Mutations in a minibinder against pantoate--beta-alanine ligase

The target is pantoate--beta-alanine ligase from Roseomonas gilardii.

Target sequence: MRMQEGFVVLSSAVGSAAKAGEIARALVSARQAALGGERDAEVLRRLIRDRVGQEPRLQLDYASIADAATMEELRTITPEALALVAARLGRTRLLDNMRLMAPG

Starting binder sequence: DIVDKLREKYPDNVRITQTDKGLRAEIYSNRSSDDDDDYSYYIVMILTRENGELVPKEARSFGNSDDYTEDERSRIAVKYMRAVLQ

Modelled complex:
């Protein structure tokens, strides 16, 4: 557990980092595909969904590939494309996001 | 409404407090890495009423990475919160 400027965070309530790590790994997989030339946003969404789906205790709420300036869903990614994930581990909703094209 | 939805969707990881600018909502997410002790993502926002609906304002996300601009941090936070309204 990490203390953050007077906040007390209930570590058991935010779940296991191993399950959150699967979300990060899904985002990294999509980023690696984008850096390798994949431009079809639906292919990238599917990579995320498939990777998150390998962990049966995670329930994916959504995976978005969106433009950073408008936050609208993309068909073809742009240099500013973001991947955003929301998933649940039991009652805890986990969020993570990553640039697909920019250095990390 | 959005307060109820926030507590429903984040029952163990949202804090809502009253401020002079409106309701302040704080969401804590697990770090997306393998390290159990690191929380990599926080969203802080003010919820203000517009046309009868609470909407997120002054939203900002925090993480271990500084590769986002402040405008991007705000837009990311807003996108997550608007999805709550769906």
């Amino acid at each position: 557990m990490r203390m953050q400027e007077g906040f007390v965070v209930l570590s058991s309530a935010v779940g296991s980092a191993a399950k959150a790590g699967e979300i990060a790994r899904a985002l990294v997989s999509a980023r690696q595909a984008a850096l390798g030339g994949e431009r079809d946003a639906e292919v990238l969404r599917r990579l995320i969904r498939d990777r998150v789906g390998q962990e049966p205790r995670l329930q994916l709420d959504y995976a978005s590939i969106a433009d950073a300036a408008t936050m609208e869903e993309l068909r073809t990614i742009t240099p500013e494309a973001l991947a955003l994930v929301a998933a649940r581990l039991g009652r805890t909703r986990l969020l993570d996001n990553m640039r697909l094209m920019a250095p990390g | 409404d959005i307060v109820d939805k926030l507590r429903e969707k984040y029952p163990d990881n949202v804090r809502i407090t009253q401020t002079d600018k409106g309701l302040r909502a704080e969401i804590y997410s697990n770090r997306s890495s393998d390290d159990d002790d690191d929380y990599s993502y926080y969203i802080v926002m003010i919820l203000t009423r517009e046309n009868g609906e609470l909407v997120p304002k002054e939203a900002r996300s925090f993480g271990n990475s500084d590769d986002y601009t402040e405008d991007e941090r705000s837009r990311i936070a807003v996108k997550y919160m608007r999805a709550v309204l769906q």

All structures and changes in binding described here come from computation, and none has been measured.

In round 1, once Arg24Ser and Tyr41Val are in the binder, affinity is predicted to be lower. Binder Arg24 has no steady partner on the target, whereas the loop residue Tyr41 lies against target Leu95 and hydrogen-bonds to Asn97. Valine may be too short to replace that ring, but the variant cannot be placed reliably on the target. The starting sequence remains the working design.

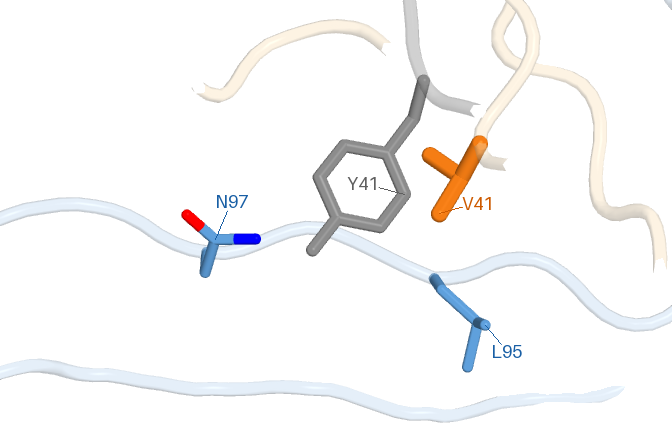
Tyr41Val, with the old side chain in gray, the new one in orange, and target Leu95 and Asn97 in blue. In every panel, a dashed line is a polar contact in that particular model; the text goes by what most predictions agree on, which may be fewer bonds.

In round 2, the Asp12Asn and Tyr41Phe variant's predicted affinity sinks far below that of the working design. Binder Asp12, which only grazes target Arg91, loses its charge, and position 41 loses the hydroxyl that bonds to target Asn97. With no dependable model of the complex, the cause stays open, and both mutations are dropped.

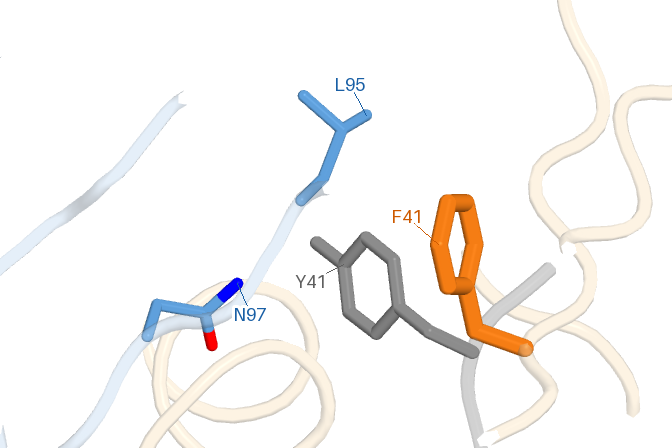
Tyr41Phe laid onto the earlier pose, beside target Leu95 and Asn97.

In round 3, the Ser32Asp and Asp67Val variant is modelled to engage the target much less strongly than the working design, and is set aside. Binder Ser32 brushes target Ala20 and Gly21, while Asp67 bonds through its backbone to target Arg99. Valine could keep such a bond, and the variant's placement is uncertain, so the contacts do not explain the loss.

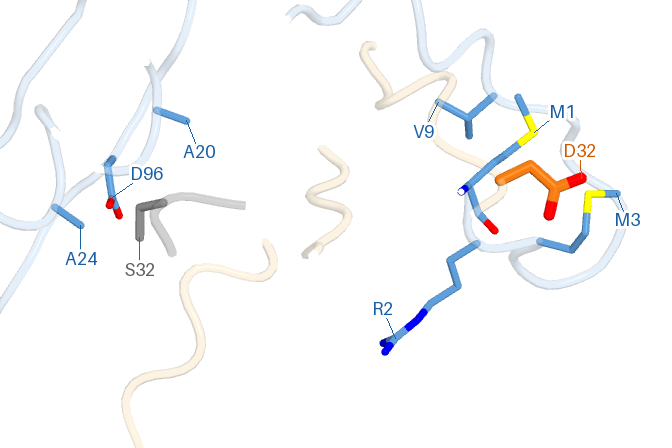
Ser32Asp laid onto the earlier pose, with target Ala20, Ala24 and Asp96.

With Ser29Asn and Lys79Phe in round 4, affinity is expected to be higher. The binder's new Asn29 rests on target Leu94 and bonds to the Leu95 backbone, which serine hardly reaches. In the binder's second helix, Phe79 gives up lysine's bonds to target Glu73 and Met71, but extends its packing from Met71 and Leu84 to Tyr62 and Ser64. Binder Asp12 also gains a salt bridge to target Arg91. Either mutation could account for the gain, and both enter the working design.

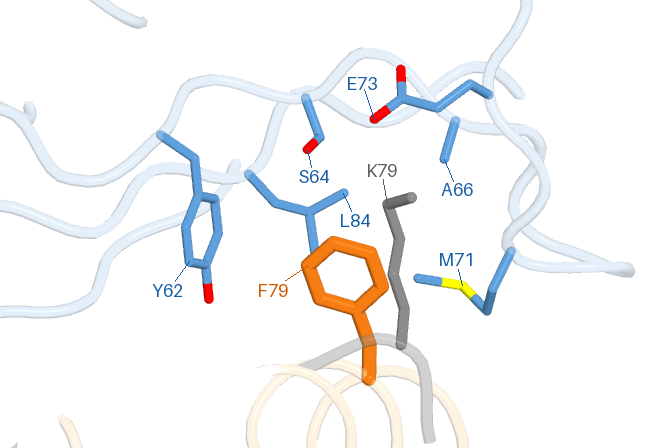
Lys79Phe among target Tyr62, Ser64, Met71, Glu73 and Leu84.

In round 5, the Tyr41Phe and Phe62Val variant's computed affinity stays about level with the working design, which is retained. Binder Phe41 keeps target Leu95 but loses Asn97, and the shorter strand residue Val62 no longer reaches target Gln4. The salt bridge from binder Asp66 to target Arg31 also goes, suggesting that none of these contacts is essential here.

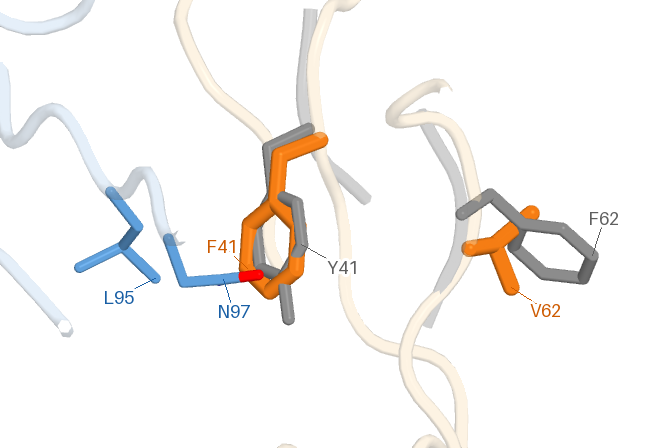
Tyr41Phe and Phe62Val, with the old binder laid onto the new pose, and target Leu95 and Asn97.

In round 6, the Val14Ile and Tyr80His variant is predicted to engage the target far more strongly, and becomes the working design. Binder position 14 has no steady target contact in either form. In the second helix, His80 keeps tyrosine's packing on target Tyr62, Leu84 and Leu95 and its bond to Asn97, while exchanging a hydrogen bond to the Asp96 backbone for one to Tyr62. The smaller polar ring may fit this site better, although Ile14 could contribute through the fold.

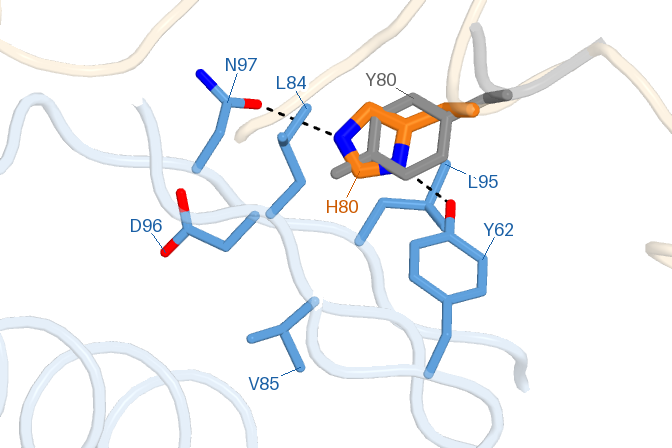
Tyr80His among target Tyr62, Leu84, Leu95, Asp96 and Asn97.

Once round 7 introduces Asp66Tyr and Tyr68Ala, predicted affinity is lower. In this binder loop, Tyr66 lies on target Leu82 and Arg99 but lacks aspartate's links to Arg31 and the Arg99 backbone. Ala68 loses its hold on target Asn97 and Arg99. The new packing apparently fails to compensate, and neither mutation is kept.

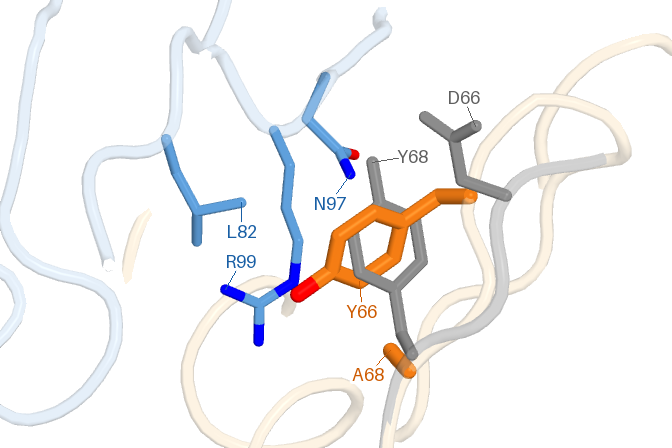
Asp66Tyr and Tyr68Ala, with the old binder laid onto the new pose, near target Leu82, Asn97 and Arg99.

In round 8, the Tyr10Gln and His80Leu variant's modelled affinity falls far below the working design's, and it is discarded. Binder Gln10 leaves target Arg93 and Leu95, making only a backbone bond to Arg91. Binder Leu80 still touches target Leu84 and Leu95 but cannot hydrogen-bond to Tyr62 or Asn97, so hydrophobic bulk alone may be insufficient there.

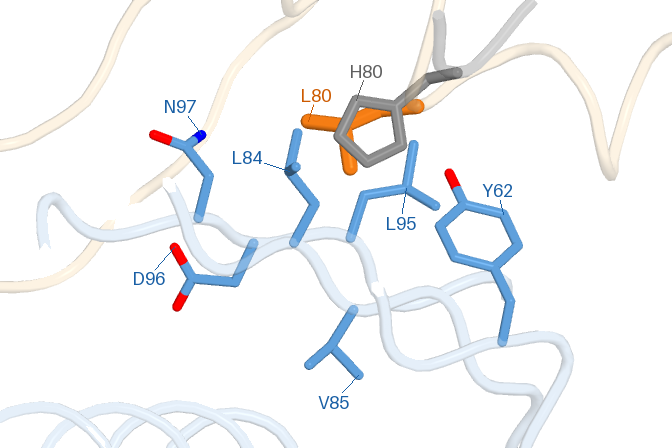
His80Leu among target Tyr62, Leu84, Leu95 and Asn97.

In round 9, the Tyr68Ala and Glu72Arg variant is expected to bind much more weakly, and is not kept. Binder Ala68 again loses its contacts. In the second helix, Arg72 pairs with target Glu80 but puts a positive charge beside Arg99, glutamate's former partner, and binder Asp66 disengages. The drop exceeds that of round 7, plausibly because of this repulsion.

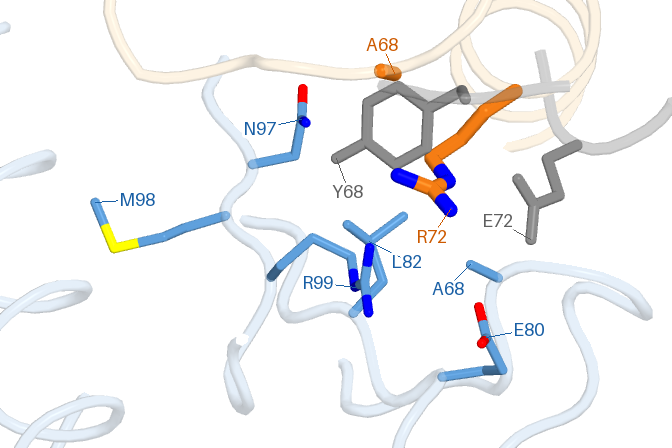
Glu72Arg and Tyr68Ala near target Glu80, Asn97 and Arg99.

With Glu72Ser and Ile76Met in round 10, affinity is computed to be far lower, and the working design stands. Binder Met76 adds target Leu84 to isoleucine's contacts with Leu82 and Asn97. However, Ser72 forfeits the salt bridge to target Arg99, and binder Asp66 again detaches. Removing the acid may therefore be costly even without repulsion.

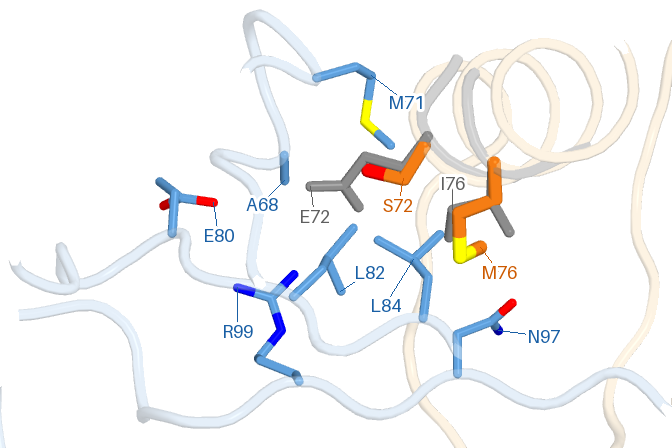
Ile76Met and Glu72Ser near target Leu82, Leu84, Asn97 and Arg99.

In round 11, the Asn29Trp and Ile76Tyr variant's predicted affinity drops far below the working design's, and both mutations are rejected. Binder Trp29 preserves the bond to the target Leu95 backbone, and Tyr76 reaches further, to target Ala68 and Met71. Yet binder Asp66 loses target Arg31 and Arg99, suggesting that the larger rings push the binder into a less favorable position.

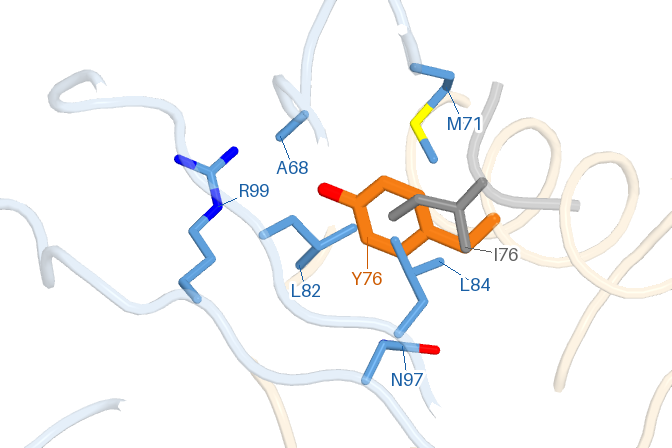
Ile76Tyr among target Ala68, Met71, Leu82 and Asn97.

In round 12, the Arg75Glu and Phe79His variant is modelled to hold the target much less tightly, and is dropped. On the binder's second helix, Arg75 donates hydrogen bonds to the backbone of target Ala68 and Ala69, which glutamate cannot do. Binder His79 bonds to target Ser64 but loses the packing against Tyr62. Either loss could matter.

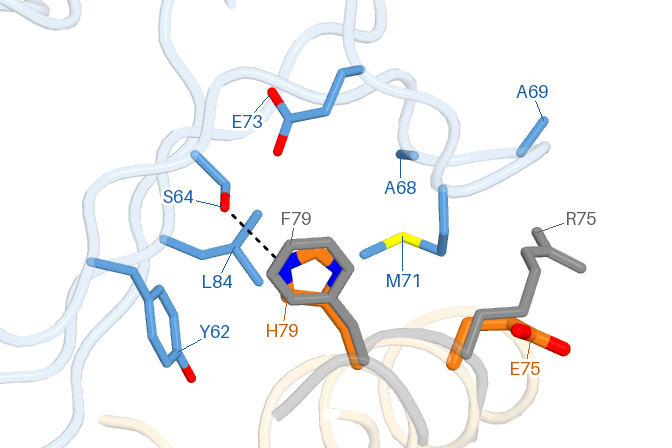
Phe79His and Arg75Glu near target Tyr62, Ser64, Ala68, Ala69 and Met71.

Once Pro11Glu and Phe79His are in place in round 13, expected affinity is far lower, and neither is retained. The binder's loop residue Glu11 forms salt bridges to target Arg88 and Arg91, where proline simply rests on Arg91. Binder His79 again misses target Tyr62. The repeated decline casts suspicion on histidine, although replacing proline may also loosen the loop.

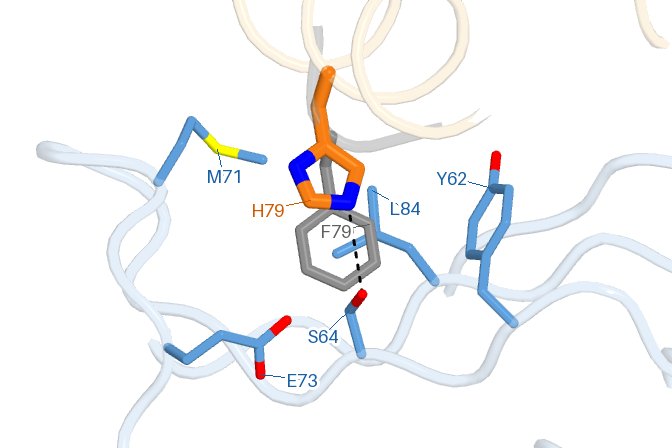
Phe79His, with the old binder laid onto the new pose, near target Tyr62, Ser64, Met71 and Leu84.

In round 14, the Tyr10Trp and Asn13Asp variant's predicted affinity roughly matches that of the working design, which is unchanged. Like tyrosine, binder Trp10 covers target Arg93 and Leu95. Binder Asp13 loses asparagine's packing on target Thr92 and its bond to the Arg93 backbone. New contacts elsewhere, including binder Ile43 on target Leu95, may offset this.

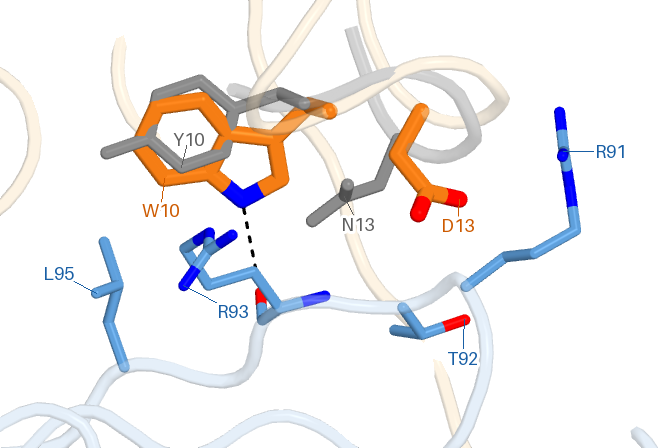
Asn13Asp and Tyr10Trp beside target Arg91, Thr92, Arg93 and Leu95.

In round 15, the Tyr10Asn and Asn29Leu variant is computed to engage the target far less strongly, and is discarded. Binder Asn10 scarcely reaches target Arg93, while Leu29 touches target Arg93 and Leu95 without asparagine's hydrogen bond. As in round 8, a small polar residue at position 10 accompanies a large decline, consistent with a need for an aromatic ring.

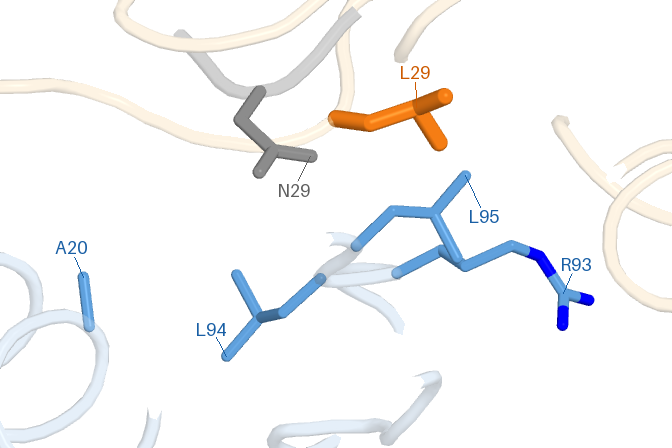
Asn29Leu beside target Arg93, Leu94 and Leu95.

With Tyr41Phe and Phe79Tyr in round 16, predicted affinity is essentially unchanged, and the working design stays. Binder Phe41 keeps its packing but loses the bond to target Asn97. Binder Tyr79 preserves phenylalanine's contacts and adds hydrogen bonds to target Ser64 and Glu73. These may merely repay the cost of taking the hydroxyl out of water, or the two mutations may cancel.

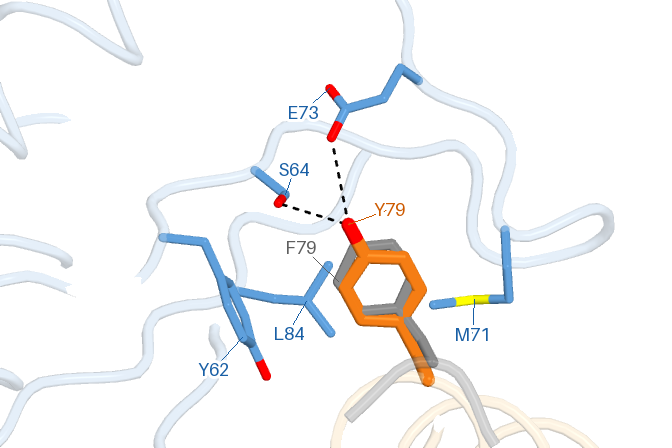
Phe79Tyr among target Tyr62, Ser64, Met71, Glu73 and Leu84.

In round 17, the Asp12Tyr and Asn13Tyr variant's modelled affinity sinks far below the working design's, and it is set aside. Binder Tyr12 loses the salt bridge to target Arg91, and Tyr13 leaves target Thr92 and Arg93 for Phe7. Binder Asn29 also loses its bond to target Leu95. Short polar side chains seem better suited to this part of the loop.

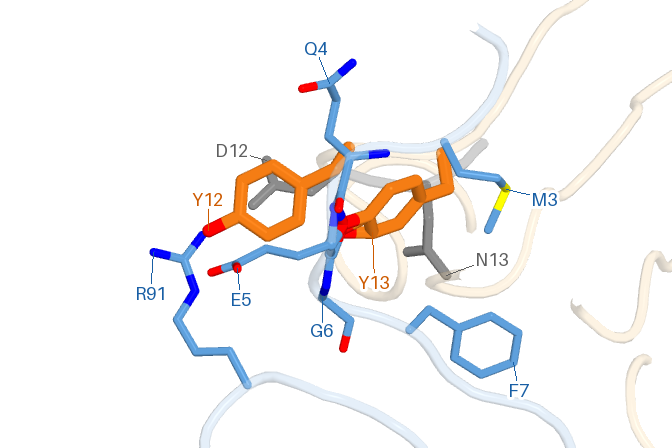
Asp12Tyr and Asn13Tyr, with the old binder laid onto the new pose, near target Phe7 and Arg91.

In round 18, the Glu72Tyr and Arg82Trp variant is predicted to bind much more weakly, and is not carried forward. Binder Tyr72 touches target Ala68 and bonds to Glu80, but once more the Arg99 salt bridge is missing. Binder Trp82 lacks even arginine's glancing contact with target Tyr62, and binder His80 loses its bond to target Asn97. The lost polar contacts probably outweigh the new ones.

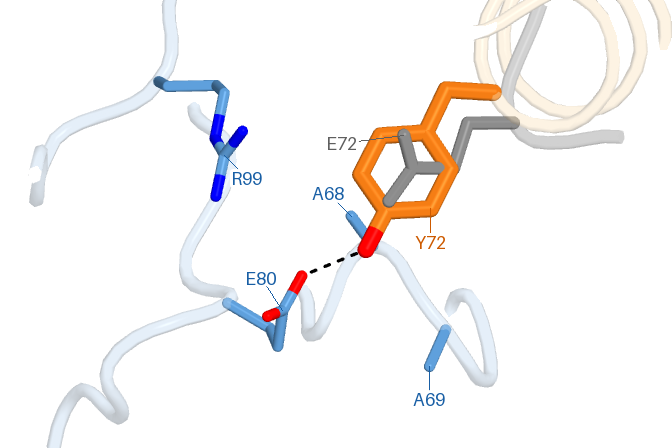
Glu72Tyr near target Ala68, Ala69, Glu80 and Arg99.

Once round 19 introduces Tyr10Phe and Ser65His, affinity is expected to be higher, and both join the working design. Binder Phe10 stays against target Arg93 and Leu95 without tyrosine's hydrogen bond. Where serine has no steady contact, the loop residue His65 bonds to target Asp96 and lies against Asp96 and Met98. This added patch is a plausible source of the gain, though the mutations are not tested apart.

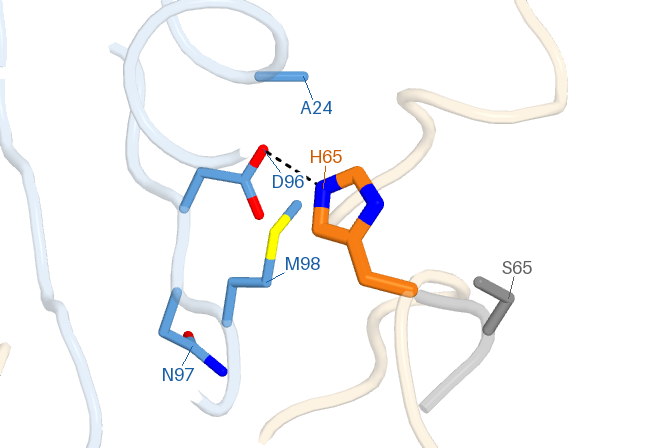
Ser65His, with the old binder laid onto the new pose, near target Asp96, Asn97 and Met98.

The best design overall carries Tyr10Phe, Val14Ile, Ser29Asn, Ser65His, Lys79Phe and Tyr80His. Its interface is modelled with confidence, and it is predicted to bind far better than the starting design.

Final binder sequence: DIVDKLREKFPDNIRITQTDKGLRAEIYNNRSSDDDDDYSYYIVMILTRENGELVPKEARSFGNHDDYTEDERSRIAVFHMRAVLQ

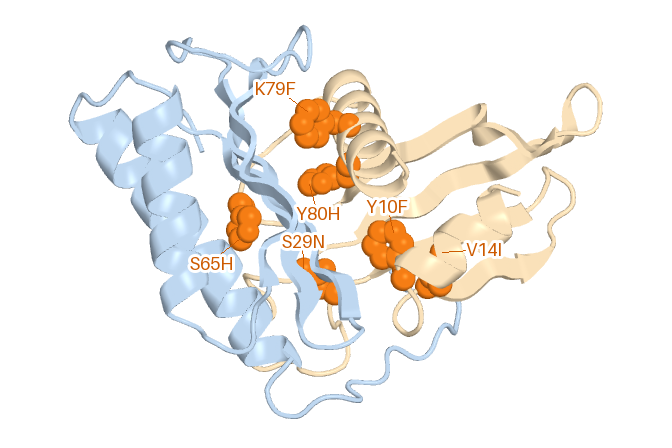
The final complex, with the target in pale blue, the binder in pale orange, and side chains that differ from the start as orange spheres.

The predictions favor a binder that follows the target from Arg91 to Arg99 with its loops and covers target Tyr62, Met71, Leu82 and Leu84 with a helix. Because the mutations come in pairs, preferences at single positions are inferences. On the helix, they point to phenylalanine or tyrosine at 79 for broad packing, and histidine at 80 to combine packing with bonds to target Tyr62 and Asn97. Alongside these sit a compact hydrophobic Ile76, Arg75 donating hydrogen bonds to the target backbone, and Glu72 opposite target Arg99.

In the binder's loops, the predictions favor an aromatic ring at 10 over target Arg93 and Leu95, short polar residues at 12 and 13, and asparagine at 29 bonding to the target Leu95 backbone. They also favor histidine at 65 beside target Asp96 and rings at 41 and 68 near target Asn97, with the hydroxyl at 41 apparently optional in the improved designs. They argue against removing the acid at 72, reversing the charge at 75, and placing small polar residues at 10, histidine at 79 or leucine at 80. Larger side chains that gain contacts while displacing existing hydrogen bonds and salt bridges generally accompany weaker predicted binding.